# Designing a minibinder for a DUF3243 protein

The target was a DUF3243 domain-containing protein from Bacillaceae; the sequence used may represent a single domain of it.

Target sequence: MSVLDNWDQWKGFLGERLNAADSKGLDGNSINEMAYRIGDYLANEVEARNPEERVLADLWKVADEQEQHTIANLMLKIVQHK

Starting binder, 84 residues: HKDEEEIQEDIEETEELLEEAQEELDKTSAAIAANGGGDGARLARLLLRLLTLIVMYWVTKFIVEFLKVIKEEVKKKREAAASQ

Predicted structure:
Amino acid sequence: MSVLDNWDQWKGFLGERLNAADSKGLDGNSINEMAYRIGDYLANEVEARNPEERVLADLWKVADEQEQHTIANLMLKIVQHK
Amino acid sequence: HKDEEEIQEDIEETEELLEEAQEELDKTSAAIAANGGGDGARLARLLLRLLTLIVMYWVTKFIVEFLKVIKEEVKKKREAAASQ
Repeated sequence: MSVLDNWDQWKGFLGERLNAADSKGLDGNSINEMAYRIGDYLANEVEARNPEERVLADLWKVADEQEQHTIANLMLKIVQHK
Repeated sequence: HKDEEEIQEDIEETEELLEEAQEELDKTSAAIAANGGGDGARLARLLLRLLTLIVMYWVTKFIVEFLKVIKEEVKKKREAAASQ
């Protein structure tokens, strides 16, 4: 069964995990600010294991700070579906 | 430690999705290579599929790291409470 054939279901699964974890303890930061920091961590501190991670790191690194916040916000929005 | 265990289970389930996405990426890459100079419409469909899978992989990886950060925050709160 292809992941693409179940994309709506997959987004729901990820959104549920994100919302459940968010309710347990973000330390005063908005979820959006944490997403920005995670993107920065993934791009700069995690060694890419595969080409897909390298694509993400490269995209993040050419973006300016405002664009990085936008990328992070889009990642959250796609699984939160509003 | 129940909250930490619940988050760890979510991490493991989300990592399983990463593995599934990686398998689909590998299959799509192989199909593109096998298509060569074939039908242009098929190539375009395969490239769109590849792009979509890359985006899905990014989102899933992002969520995995989100869960790990939250797990560490919960652990730190527990350890701070135990020190009082």

The target's site was mostly helical, with a hydrophobic surface that included L4, W10, L14, I38 and M75, and charged residues such as R17, K24, E52 and E53. Two binder helices lay against it. Every structure and binding outcome described here was computed, not measured. Each round applied substitutions to the best design so far and was judged against that design.

## Round 1: M56K and E73M

Given M56K and E73M, both in helix 2, the binder was predicted to bind more readily. K56 kept the methionine's packing on target W7 and W10 but lost V3. E73 had made no steady contact, whereas M73 reached target L26 and M34, plausibly adding hydrophobic burial. Binder K77 also gained a salt bridge to target D27. Neither substitution was tested alone, and both were carried forward.

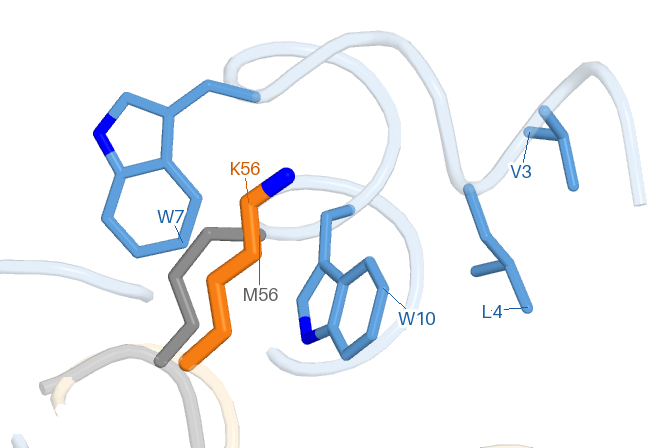
M56K beside target V3, L4, W7 and W10, with the old side chain gray, the new one orange and target residues blue. Dashes in these pictures mark polar contacts in a single prediction; the text goes by what most predictions agree on, which may be fewer bonds.

## Round 2: L67V

Adding L67V to helix 2 was expected to weaken binding. Leucine had rested against target R17, while valine touched A21 instead. The shorter, β-branched side chain may have filled this space less well, and valine is also less comfortable in a helix. L67 was retained.

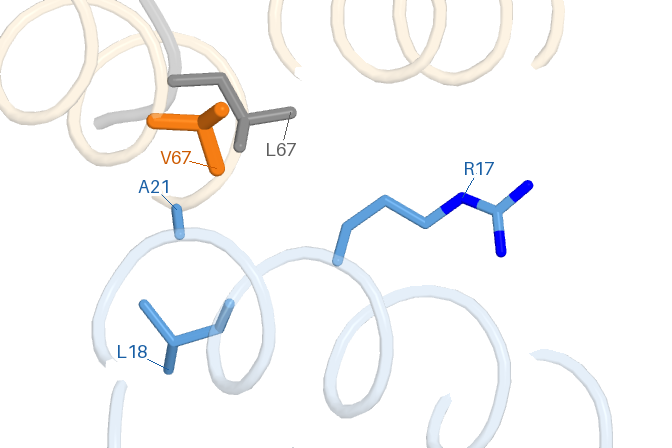
L67V with target R17, L18 and A21.

## Round 3: D10L

In silico, the D10L variant's affinity improved on the best design so far. In helix 1, leucine preserved the aspartate's contact with target R17 and added A21, while binder D3 gained a salt bridge to target K24. Despite the arginine's charge, its aliphatic stem and the nearby alanine apparently suited a nonpolar partner. D10L was kept.

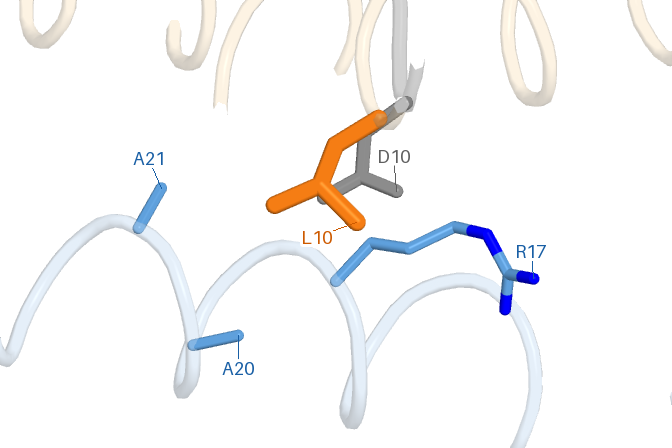
D10L with target R17, A20 and A21.

## Round 4: K56M, K61R and M73P

Following K56M, K61R and M73P, the binder was predicted to bind far less tightly, and no reliable complex emerged. Beforehand, K56 had hydrogen-bonded to the backbone of target L4, K61 had paired with target E53, and M73 had covered target L26 and M34. Proline disrupts helices and was the likeliest culprit, though it was not isolated. All three were discarded.

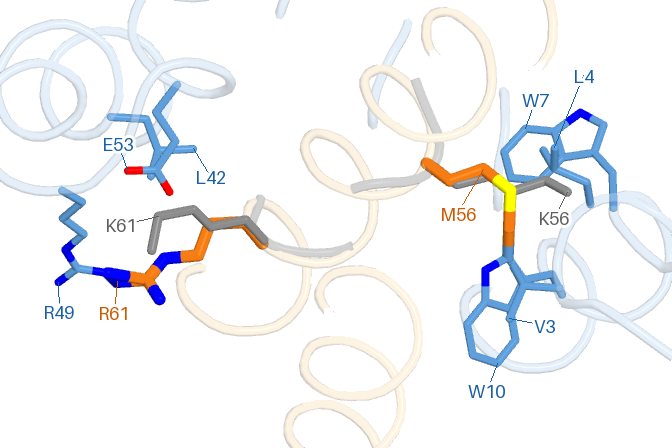
K56M and K61R with target V3, L4, W7, W10, L42, R49 and E53.

## Round 5: F62L and I63L

F62L with I63L likely disfavored complex formation. In helix 2, F62 had spanned target A35, I38, L42, M75 and L76, whereas leucine reached only I38 and M75. L63 kept target L14 and added L18. A less completely filled pocket was one possible cause, but either substitution could have contributed. Neither was kept.

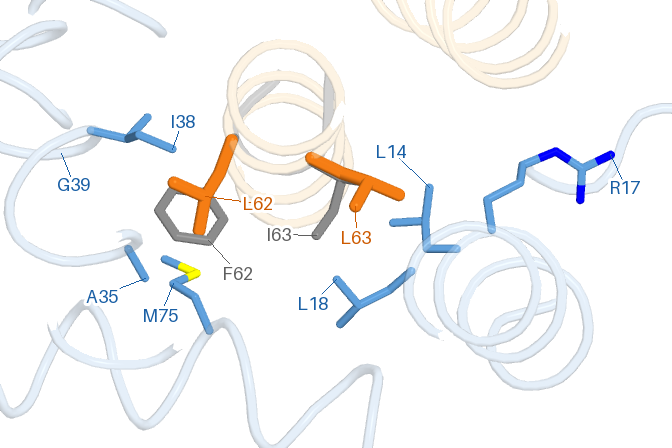
F62L and I63L with target L14, R17, L18, A35, I38, G39 and M75.

## Round 6: V59I

With V59I in place, modelled binding was about the same as for the best design so far. This helix 2 position stayed against target W10 and exchanged I78 for M75. One hydrophobic contact replaced another, apparently leaving little to gain from the extra carbon. V59 remained.

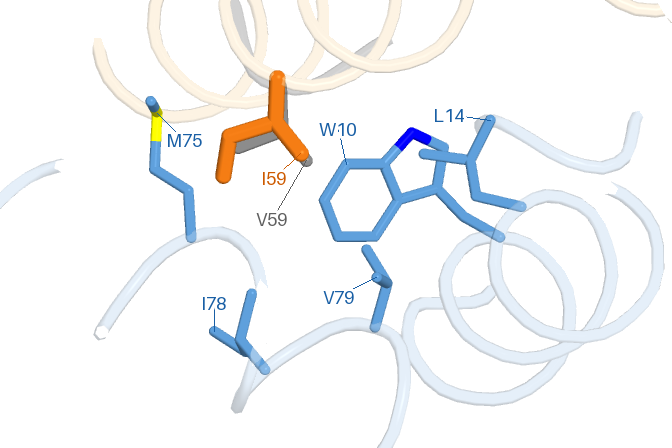
V59I with target W10, L14, M75, I78 and V79.

## Round 7: F66I

Carrying F66I, the binder was predicted to engage the target more readily. The phenylalanine in helix 2 had touched target L18, I31, M34, A35, I38 and L76; isoleucine touched only I38. Elsewhere, binder F62 gained target A72, and binder E24 and L53 gained target L4. The local contacts did not explain the improvement, although removing a bulky ring may have let the helices settle better. F66I was carried forward.

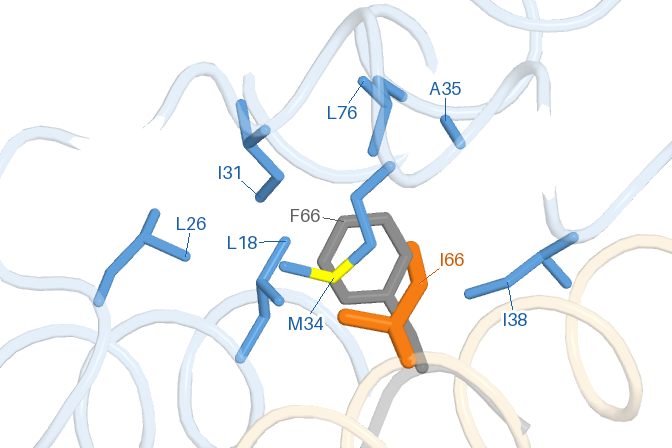
F66I with target L18, L26, I31, M34, A35, I38 and L76.

## Round 8: A21I and V69F

Adding A21I and V69F made no appreciable difference to predicted binding. I21, in helix 1, met target L4 just as alanine had, and F69, in helix 2, kept the valine's partners, target M34 and I38. Neither larger side chain found a new partner, which may explain the unchanged result. Both were set aside.

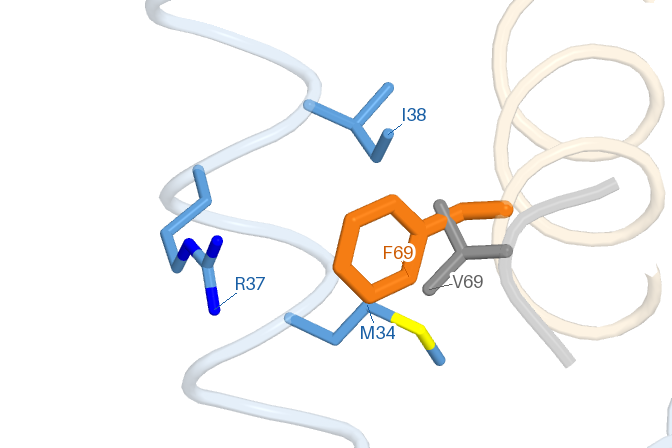
V69F with target M34, R37 and I38.

## Round 9: K56D, V59I and L67T

The computed affinity of the K56D, V59I and L67T variant fell far below that of the best design so far, with no dependable binding pose. K56 had lain along target L4, W7 and W10, and aspartate offered neither its long stem nor its hydrogen-bond donor. Threonine put a polar group where L67 had grazed target R17, L18 and A21. V59I had been neutral earlier, so suspicion fell on the other two. None was kept.

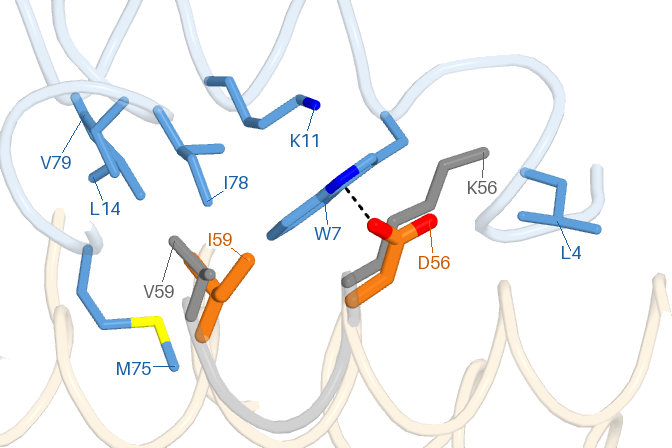
V59I and K56D with target L4, W7, K11, L14, M75, I78 and V79.

## Round 10: E24D

After E24D, the binder was expected to hold the target about as tightly as before. The glutamate in helix 1 had leaned on target L4; aspartate lost that contact and sat near the like charge of target D5. Both effects looked unfavorable, so this position probably contributed little. E24 stayed.

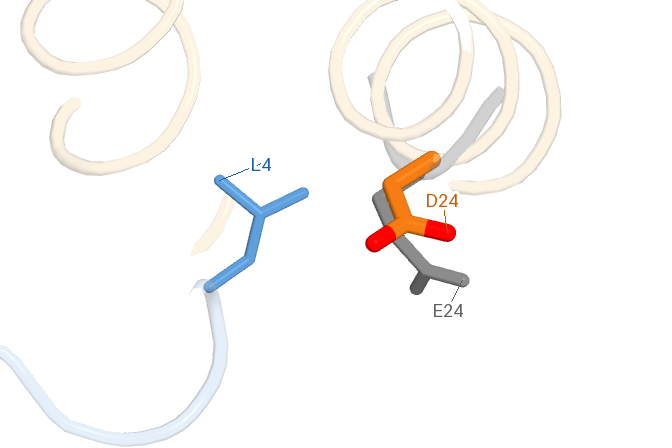
E24D next to target L4.

## Round 11: L25N, I66F and L67E

Together, L25N, I66F and L67E were predicted to disfavor complex formation strongly, and the binder could not be placed with confidence. L25 had packed against target E52, and I66 against target I38. Restoring F66 reversed the round 7 substitution, but earlier designs had docked with that ring. The polar replacements at 25 and 67 may therefore have added to the damage, particularly a charge near target L18. All were dropped.

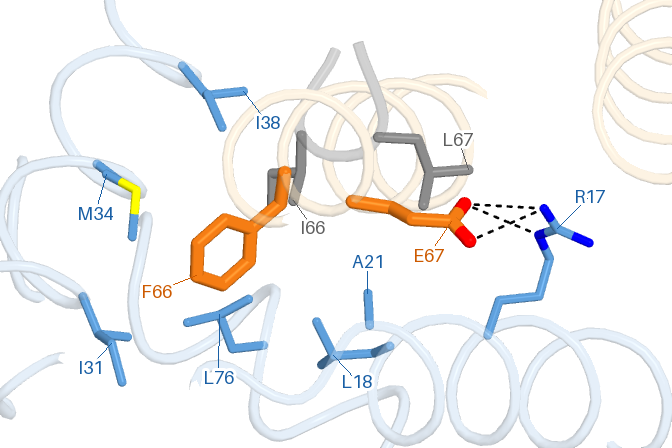
I66F and L67E with target R17, L18, A21, I31, M34, I38 and L76.

## Round 12: Y57N, F62W and V69F

With Y57N, F62W and V69F in place, predicted binding was weaker. In helix 2, Y57 had both stacked against and hydrogen-bonded to target E53, which asparagine only brushed. W62 hydrogen-bonded to the backbone of target A35 and reached further, adding G39, L42, W60 and I71, while F69 lost target I38. Losing the tyrosine or crowding the pocket could have outweighed the new contacts. The set was rejected.

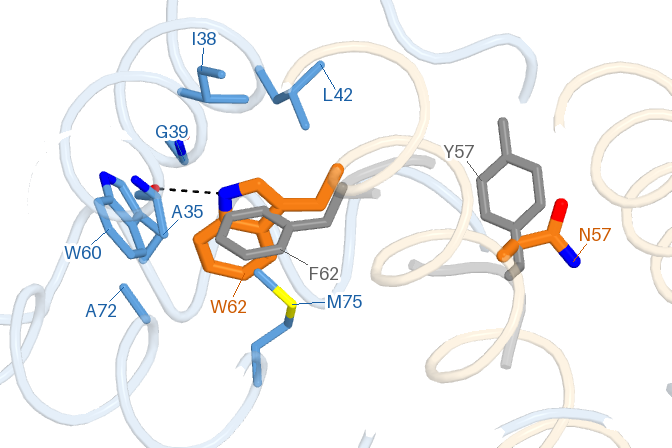
F62W and Y57N with target A35, I38, G39, L42, W60, A72 and M75.

## Round 13: T14S, K61R and F62L

Bearing T14S, K61R and F62L, the binder was modelled to bind much as before. S14, like the threonine in helix 1, scarcely met target F13, L14 and R17. R61 lay against target L42, giving up both the lysine's salt bridge to E53 and its proximity to positively charged R49. L62 retained target A35, I38 and M75 but lost A72 and L76. Leucine at 62 was thus tolerable in this setting, which cautioned against blaming it alone for round 5. None was adopted.

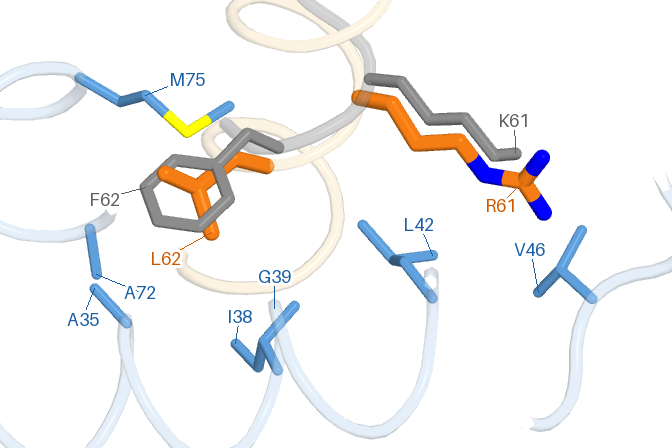
F62L and K61R with target A35, I38, G39, L42, V46, A72 and M75.

## Round 14: Y57W

Introducing Y57W was expected to leave binding essentially unchanged. Tryptophan still covered target E53 but lacked the tyrosine's hydrogen bond, and binder Q22 gained one to E53. Set beside round 12, this suggested that aromatic packing mattered more here than the hydroxyl. Y57 was retained.

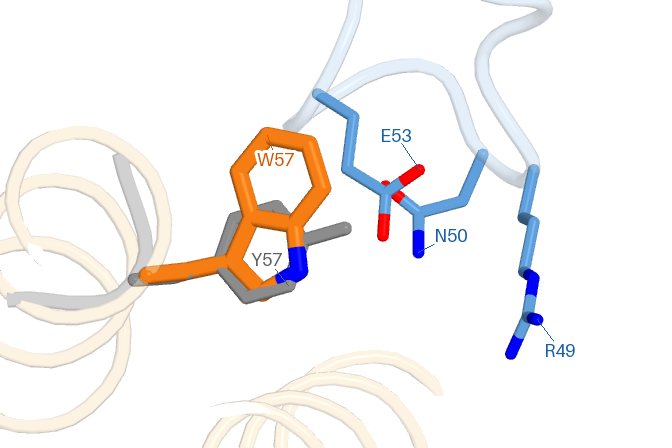
Y57W with target R49, N50 and E53.

## Round 15: Q22R, K61T and K77R

In silico, the variant combining Q22R, K61T and K77R gained affinity over the best design so far. R22, in helix 1, kept the glutamine's hydrogen bond to target N50 and added a salt bridge to E52. T61 only skimmed target L42, giving up the E53 salt bridge but removing a positive charge near R49. R77 traded a salt bridge with target D27 for a hydrogen bond to the K24 backbone. Better charge matching may have helped, but no substitution was isolated. All three were kept.

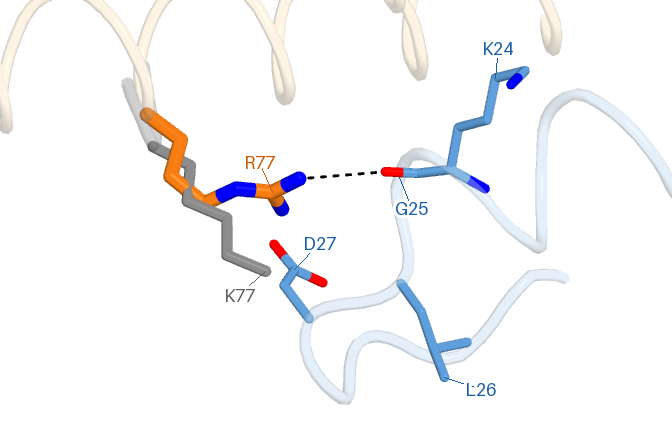
K77R with target K24, G25, L26 and D27.

## Round 16: E20Y, K56Y and M73H

Following E20Y, K56Y and M73H, the binder was predicted to bind less tightly. Y20, in helix 1, exchanged a hydrogen bond to target S2 for packing on L4. Y56 still touched target L4, W7 and W10 but lost the backbone hydrogen bond. H73 left target N29 and M34 for L26 and a hydrogen bond to the G25 backbone. The lost interactions may have been worth more than their replacements. None was kept.

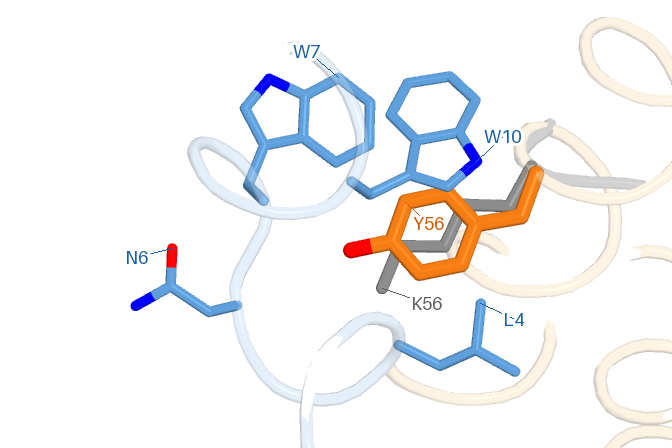
K56Y with target L4, N6, W7 and W10.

## The final design

The best design overall came from round 15 and carried D10L, Q22R, M56K, K61T, F66I, E73M and K77R. It was predicted to bind far better than the starting design, with a confidently modelled interface.

Final sequence: HKDEEEIQELIEETEELLEEAREELDKTSAAIAANGGGDGARLARLLLRLLTLIVKYWVTTFIVEILKVIKEMVKKRREAAASQ

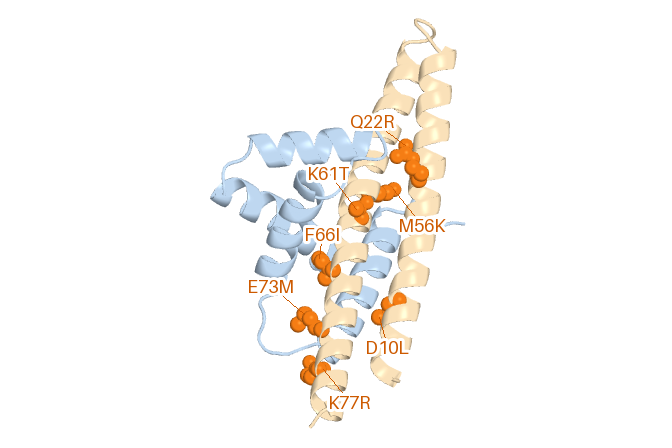
The final complex, with the target pale blue, the binder pale orange and side chains that differ from the start as orange spheres.

## What this target wants from a binder

The predictions favored a hydrophobic face on binder helix 2, with W58, V59, F62 and I63 covering target W10, L14, I38, L56 and M75. Extra bulk was not rewarded: isoleucine outperformed phenylalanine at binder position 66, and larger residues at 21, 59, 62 and 69 brought no gain in the variants tried. Leucine was preferred over aspartate at 10 and over valine at 67, both near target R17 and A21.

Toward the edges, the favored designs used long side chains: binder K56 along target W7 and W10 and bonded to the L4 backbone, M73 against target M34, R22 by target N50 and E52, and R77 at the target K24 backbone. These arrived in groups, as did the small, neutral T61, so their individual worth remained uncertain. At binder position 57, either tyrosine or tryptophan suited target E53.

The predictions argued against proline within helix 2, aspartate at binder position 56, and polar or charged residues at 25 and 67, though each was seen only in combination. A longer set of contacts did not by itself signal better predicted binding.